The starting design was a helical, 94-residue minibinder set against a heme NO-binding domain-containing protein from Cytophagaceae.

Target: MKGVLFTELLNMVEQRHGYELVDRILTTTNLTSGGIYTAVGTYPAAEMEALLQTLAAETGTSLPIWLNVFGHHLFGVFTRYYAHFLTGVSGTFDLLQQIEGYIHVEVRKLYPDAELPQFVTSRPEADTLEMLYRSERRLSDLACGLMEAAFAHYGEQASITRTPLNADESEVRFIIRQHRGV

Starting design: SERRRRNALLFAIILVLLQIARRILAGADDDDYDDSNGGSSTLMKLWVAFNVLADEIDDDEYAERIEELKEELEEIISEYDRKRRRRRRRRRRR

This is the structural model for those sequences.
């Protein structure tokens, strides 16, 4: 997992709760890395999970909520540093349909070892996108946060319905329905 | 040719990005250095710009030099992040 995800998690925690909480989660979590992350380094994904679990325990806020909040934060990071990839993208549905064929290709050029989720998208209706999401990390709450932030970014209103396709939620079907104020 | 001139210009811009990154790291050596001025943010923007420009150079003559500069930029960012973490831990313990 790329170090920018770790440095941005810690930036988010500092912005919301201050550096004392950042230091506490780094010192109380058993981290193979020693808790020193660089944006361009590569670290075990299990350390991200451990940090998020510690963060949830320390704040009394559930892991699903922190994953959703982190998704919102990461979309802001994407618009701030990677805005070039959004050139010519007309909205969230357009963005989601380009993830596998374009955005993931460009992300792998920057981060060759990136562990990226798999998507299959379809448009059963003009206002509806179906996305089959597969990730070994079971990060569907993060994906929801990213999509919610994308709709906000484009000034769009939408509902997101998740249906887990297996017991461990590594495979999820999203039905995303856009509501242009009817 | 126009293509060769374009590639040379893009590579010159890459060298400028590296110089800016080197100055940011050098400025971060002071214990009183304050990252609130956006040094970390600027380094990440330089990283993205570097890779966009490097991808646009379509001449294999630059490939080895670009890879060497990429490795240097990665080390600059890593050292900056390590220094930032050490400074923040020291201030917290006061």
């Amino acid at each position: 997992m790329k170090g920018v995800l770790f440095t941005e998690l810690l930036n988010m925690v500092e912005q919301r709760h201050g550096y004392e909480l950042v230091d506490r989660i780094l010192t109380t979590t058993n981290l193979t890395s020693g808790g020193i992350y660089t944006a361009v380094g590569t670290y075990p994904a299990a350390e991200m999970e451990a940090l998020l679990q510690t963060l949830a325990a320390e704040t009394g806020t559930s892991l699903p909520i922190w994953l959703n909040v982190f998704g919102h934060h990461l979309f802001g990071v994407f618009t701030r540093y990677y805005a070039h990839f959004l050139t010519g993208v007309s909205g969230t549905f357009d963005l989601l349909q380009q993830i596998e064929g374009y955005i993931h290709v460009e992300v792998r050029k920057l981060y060759p070892d990136a562990e990226l989720p798999q998507f299959v998208t379809s448009r059963p209706e003009a206002d509806t996108l179906e996305m089959l999401y597969r990730s070994e990390r079971r990060l569907s709450d993060l994906a929801c946060g990213l999509m919610e932030a994308a709709f906000a970014h484009y000034g769009e209103q939408a509902s997101i319905t998740r249906t887990p396709l297996n017991a461990d939620e590594s495979e999820v079907r999203f039905i995303i329905r856009q509501h242009r104020g009817v | 040719s126009e293509r060769r001139r374009r590639n040379a210009l893009l590579f010159a811009i890459i060298l400028v990005l590296l110089q800016i990154a080197r100055r940011i790291l050098a400025g971060a050596d002071d214990d009183d250095y304050d990252d609130s001025n956006g040094g970390s943010s600027t380094l990440m923007k330089l990283w993205v710009a570097f890779n966009v420009l490097a991808d646009e150079i379509d001449d294999d003559e630059y490939a080895e030099r670009i890879e060497e500069l990429k490795e240097e930029l990665e080390e600059i960012i890593s050292e900056y992040d390590r220094k930032r973490r050490r400074r923040r831990r020291r201030r917290r313990r006061r």

The binder's second helix lay across target Tyr81, Tyr82 and Leu110. Its third ran along the target loop containing Thr38, Ala39 and Val40, then extended an arginine-rich tail toward target Glu14, Tyr19 and Asp23. Every structure and binding outcome here is a computed prediction, not a measurement.

## Trial 1: Along the third helix

Mutating binder Glu74 to Leu, Asp81 to Glu, Arg82 to Met and Arg84 to Thr was expected to reduce affinity. Asp81 had hydrogen-bonded to the backbone of target Ala39, and Arg84 to target Asn11. Changing their reach may have broken those bonds, but the variant could not be placed reliably. The start remained the working design.

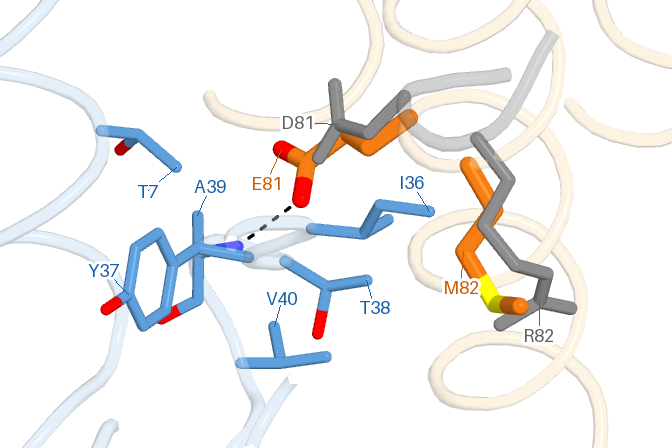
Binder Asp81 to Glu and Arg82 to Met near target Ile36, Thr38 and Ala39, with old side chains gray, new ones orange and target residues blue. Only one of the repeated predictions is pictured each time, with dashes for its possible hydrogen bonds; the discussion ignores those that don't recur across predictions.

## Trial 2: A serine and three arginines

Binder Ser41 to Thr, Arg85 to Asn, Arg88 to Met and Arg89 to His left predicted affinity about the same. Hydrogen bonds to target Tyr81 and Tyr19 disappeared, as did salt bridges to target Glu14 and Asp23. Packing against both tyrosines survived, and binder Val52 met target His84, perhaps offsetting the losses. The mutations were not kept.

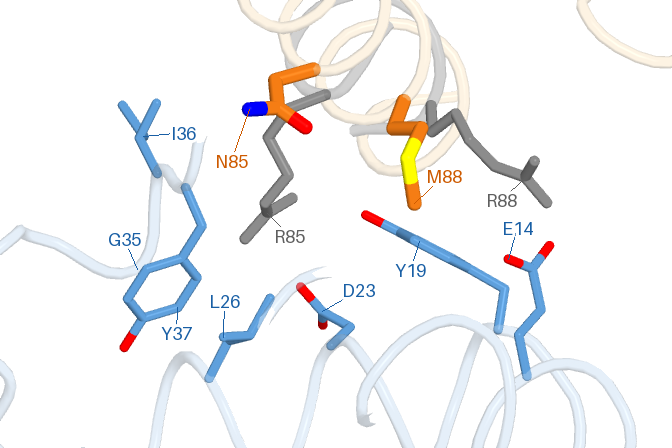
Binder Arg85 to Asn and Arg88 to Met beside target Glu14, Tyr19 and Ile36.

## Trial 3: Positions 74 and 82

Affinity was expected to fall with binder Glu74 to Leu and Arg82 to Lys. Glu74 had rested against target Val40, while Arg82 only grazed target Ile36 and Thr38. No dependable pose emerged, and those modest contacts did not explain why.

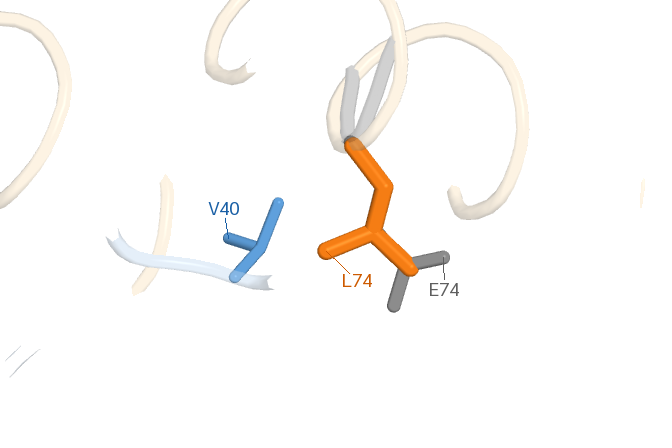
Binder Glu74 to Leu beside target Val40, overlaid on the working design's pose.

## Trial 4: Positions 82 and 92

Changing binder Arg82 to Tyr and Arg92 to Glu was expected to reduce affinity. Arg92 had lain against target Tyr19 and Asp23, so glutamate may have been repelled by that aspartate. However, the variant's placement was uncertain, and Tyr82 could also have been responsible.

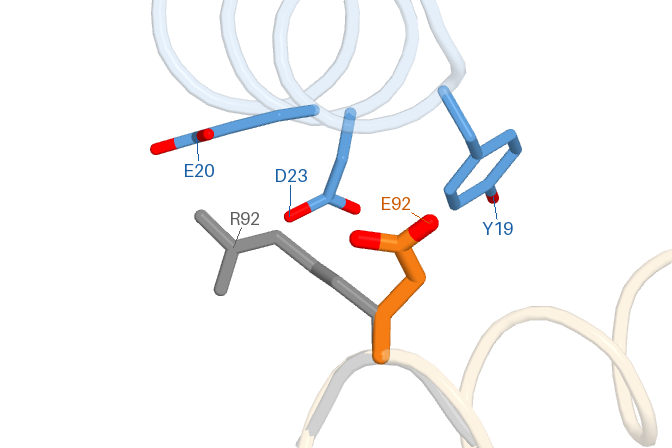
Binder Arg92 to Glu near target Tyr19, Glu20 and Asp23, overlaid on the working design's pose.

## Trial 5: Positions 41 and 74

Binder Ser41 to Glu with Glu74 to Asp lowered predicted affinity. Ser41 had hydrogen-bonded to target Tyr81, and Glu74 had touched target Val40. One side chain grew and gained a charge while the other shrank, but without a trustworthy complex the cause stayed unclear.

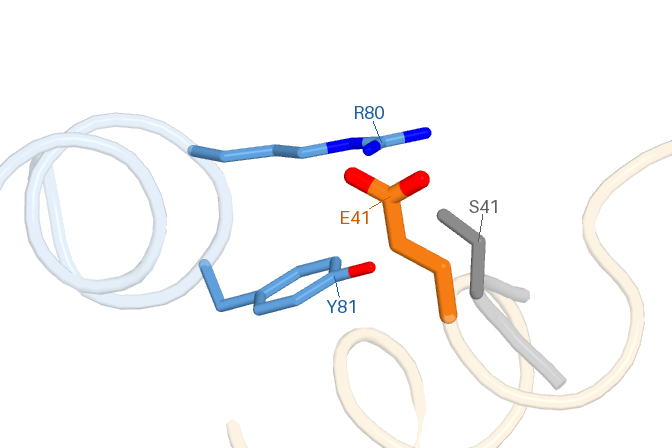
Binder Ser41 to Glu near target Arg80 and Tyr81, overlaid on the working design's pose.

## Trial 6: Across both contact helices

Together, binder Val48 to Asn, Glu74 to Gln, Arg82 to Tyr and Arg85 to Lys were expected to reduce affinity. Val48 had sat against target Tyr82, a ring that plausibly suited valine better than a polar amide. Arg85's hydrogen bond to target Tyr19 was also at stake, and no convincing pose was available to separate these effects.

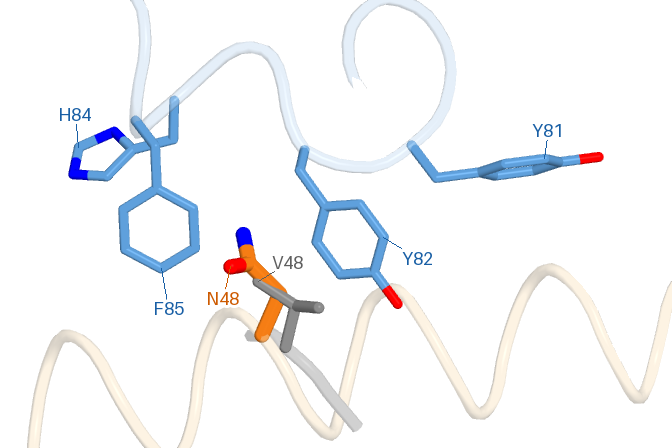
Binder Val48 to Asn among target Tyr81, Tyr82, His84 and Phe85.

## Trial 7: Two aromatic side chains

Little change in affinity was expected from binder Asn51 to Trp and Arg84 to Tyr. Tryptophan touched target Leu110 as asparagine had, while Tyr84 gave up the bond to target Asn11. Elsewhere, the binder gained contacts with target His84 and Gly34 but lost Met44's contact with target Ala39. The working design stayed as it was.

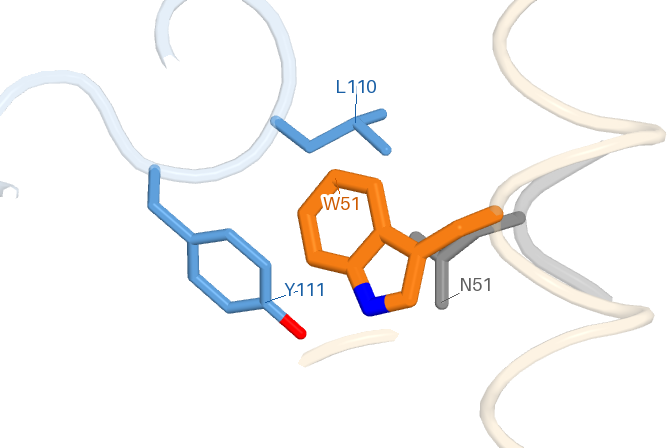
Binder Asn51 to Trp beside target Leu110 and Tyr111.

## Trial 8: Positions 70 and 78

Mutating binder Lys70 to Arg and Ser78 to Arg was expected to reduce affinity. Lys70 had no lasting partner, whereas Ser78 had nestled against target Thr38 and hydrogen-bonded to it. Arginine may have been too bulky there, though the variant's position was unresolved.

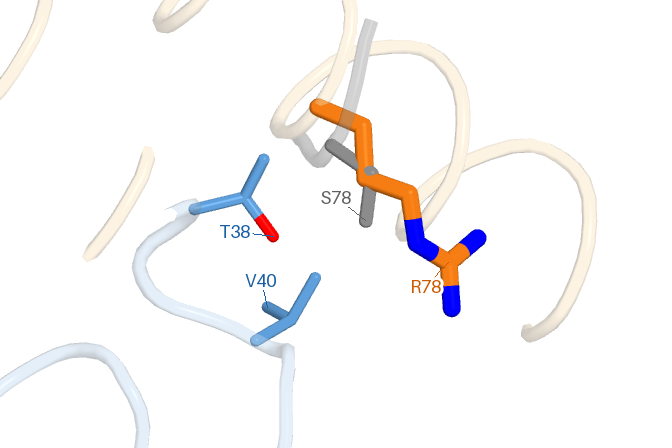
Binder Ser78 to Arg beside target Thr38 and Val40.

## Trial 9: Positions 28 and 41

With binder Ala28 to Met and Ser41 to Asp, predicted affinity held roughly steady. Position 28 stayed out of the interface. Asp41 preserved the hydrogen bond to target Tyr81 and added a salt bridge to target Arg80, but binder Arg88 slipped off target Tyr19. This apparent trade was not carried forward.

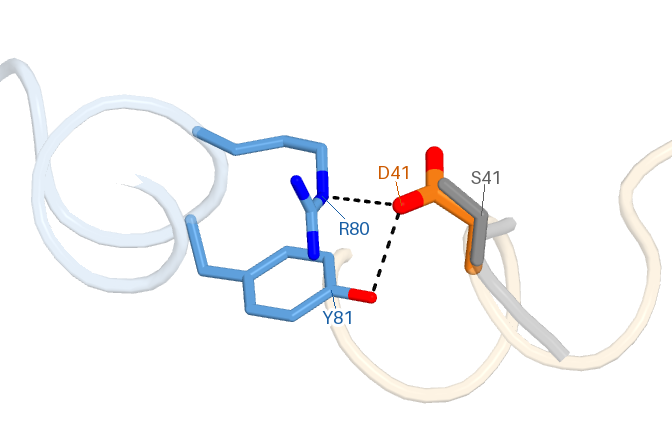
Binder Ser41 to Asp beside target Arg80 and Tyr81.

## Trial 10: Positions 44 and 81

A drop in affinity was expected from binder Met44 to Leu and Asp81 to Glu. Met44 had fitted against target Ala39 and Tyr81, and Asp81 had bonded to that alanine's backbone. Both mutations conserved chemistry, yet no reliable pose remained, suggesting that shape or length mattered here.

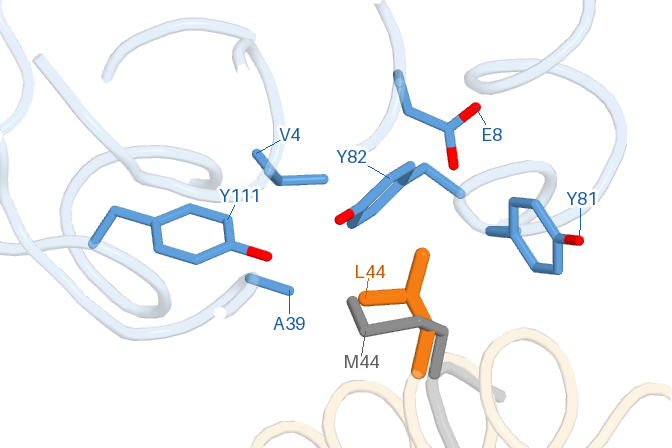
Binder Met44 to Leu among target Ala39, Tyr81 and Tyr82.

## Trial 11: Positions 74 and 92

Binder Glu74 to Val and Arg92 to Phe were expected to enhance affinity. Val74 kept the contact with target Val40. Phe92 covered target Tyr19 and Asp23, as arginine had, and also reached target Glu20, while binder Arg93 formed a salt bridge to Asp23. The ring may have improved packing as its neighbor supplied the charge. This variant became the working design.

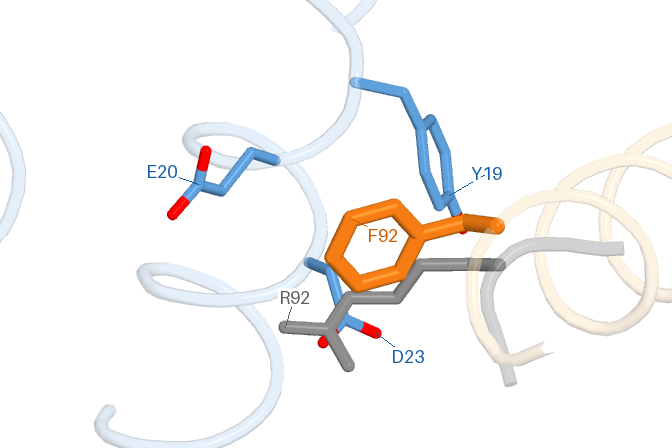
Binder Arg92 to Phe beside target Tyr19, Glu20 and Asp23.

## Trial 12: A ring and a hydroxyl

Changing binder Met44 to Phe and Asp81 to Ser was expected to reduce affinity sharply. Phenylalanine may have crowded methionine's place between target Ala39 and Tyr81, and serine may have fallen short of the backbone that aspartate had reached. With no credible pose, neither explanation could be confirmed.

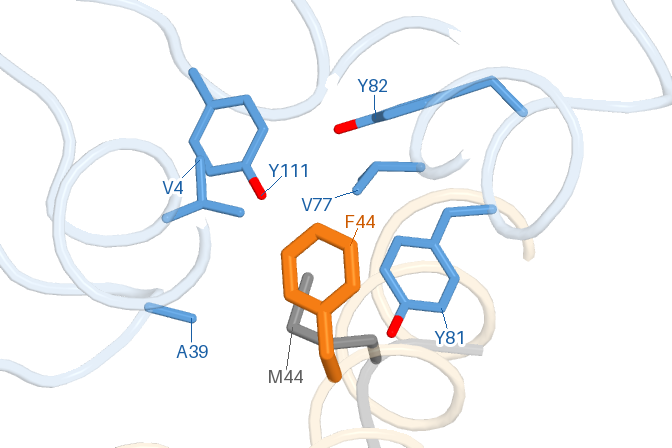
Binder Met44 to Phe among target Ala39, Tyr81, Tyr82 and Tyr111.

## Trial 13: Positions 88 and 93

Predicted affinity declined with binder Arg88 to Trp and Arg93 to Asp. Tryptophan spread over target Leu10, Glu14, Tyr19 and Val22 and hydrogen-bonded to Glu14, while Asp93 found no steady partner. Both original salt bridges, to target Glu14 and Asp23, vanished, although binder Arg84 and Arg85 formed replacements. Making the tail less positive beside this acidic surface may have outweighed the extra packing.

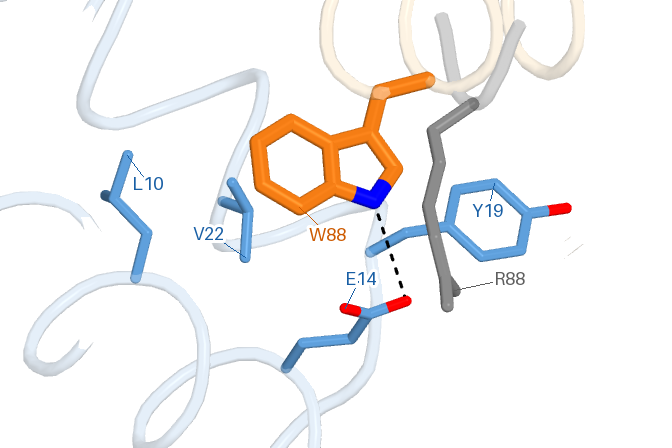
Binder Arg88 to Trp among target Leu10, Glu14, Tyr19 and Val22.

## Trial 14: Positions 84 and 88

Affinity was expected to rise with binder Arg84 to Tyr and Arg88 to Lys. Lys88 retained the salt bridge to target Glu14 and the packing against target Tyr19. Tyr84 lost the bond to target Asn11, while binder Arg85 gained contact with target Ile36. These small shifts did not clearly explain the gain. Both mutations joined the working design.

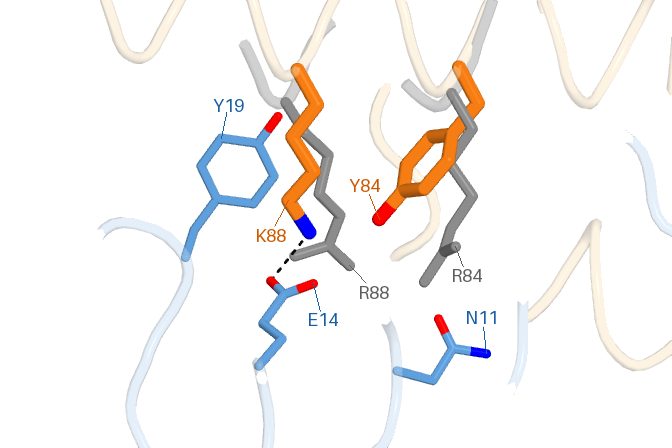
Binder Arg88 to Lys and Arg84 to Tyr near target Asn11, Glu14 and Tyr19.

## Trial 15: From loop contacts to tail

Combining binder Val74 to Asp, Ile77 to Val, Arg85 to Ile and Arg93 to His was expected to enhance affinity. Asp74 and Val77 still touched target Val40. Arg85 had by then been hydrogen-bonding to target Asn11; isoleucine gave that up but extended its packing from target Ile36 to Tyr37. His93 held target Asp23 through a hydrogen bond instead of a salt bridge.

Binder Trp47 also reached target Leu110, and binder Arg89 bonded to the backbone of target Gly35. A closer fit along the loop may have helped, though no mutation was isolated. All four were kept.

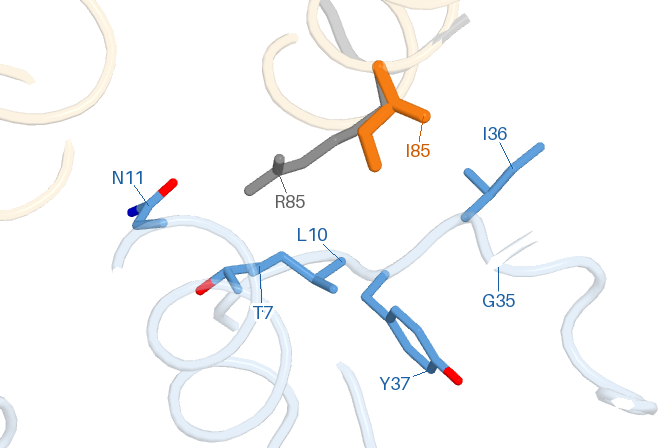
Binder Arg85 to Ile near target Asn11, Ile36 and Tyr37.

## What the predictions favor

The design from trial 15 was the best overall, with predicted affinity far above the start. It carried Asp74, Val77, Tyr84, Ile85, Lys88, Phe92 and His93.

Final design: SERRRRNALLFAIILVLLQIARRILAGADDDDYDDSNGGSSTLMKLWVAFNVLADEIDDDEYAERIEELKEELDEIVSEYDRKYIRRKRRRFHR

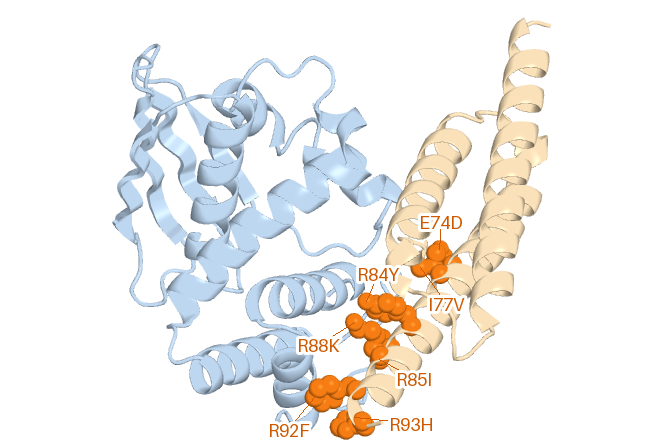
The final complex, with the target pale blue, the binder pale orange and side chains that differ from the start as orange spheres.

On the binder's second helix, the predictions favor keeping a hydrophobic face: Met44 against target Tyr81, Val48 against target Tyr82, and Trp47 against target Val40, Leu110 and Tyr111. Beside it, binder Asp55 pairs with target Lys109.

On the third helix, they favor short polar side chains at 78 and 81 against target Thr38 and Ala39, and a branched hydrophobe at 85 against target Ile36 and Tyr37. The tail suits a positive charge at 88 for target Glu14, an aromatic ring at 92 for target Tyr19, and a hydrogen-bond donor at 93 for target Asp23. Binder position 74 shows no simple preference, since aspartate appeared in both a predicted loss and a predicted gain.

Because mutations always came in groups, the cautions are tentative. The predictions favor avoiding acids at binder positions 92 and 93, bulk at 78 and polarity at 48, and leaving Met44, Asp81 and Arg82 in place.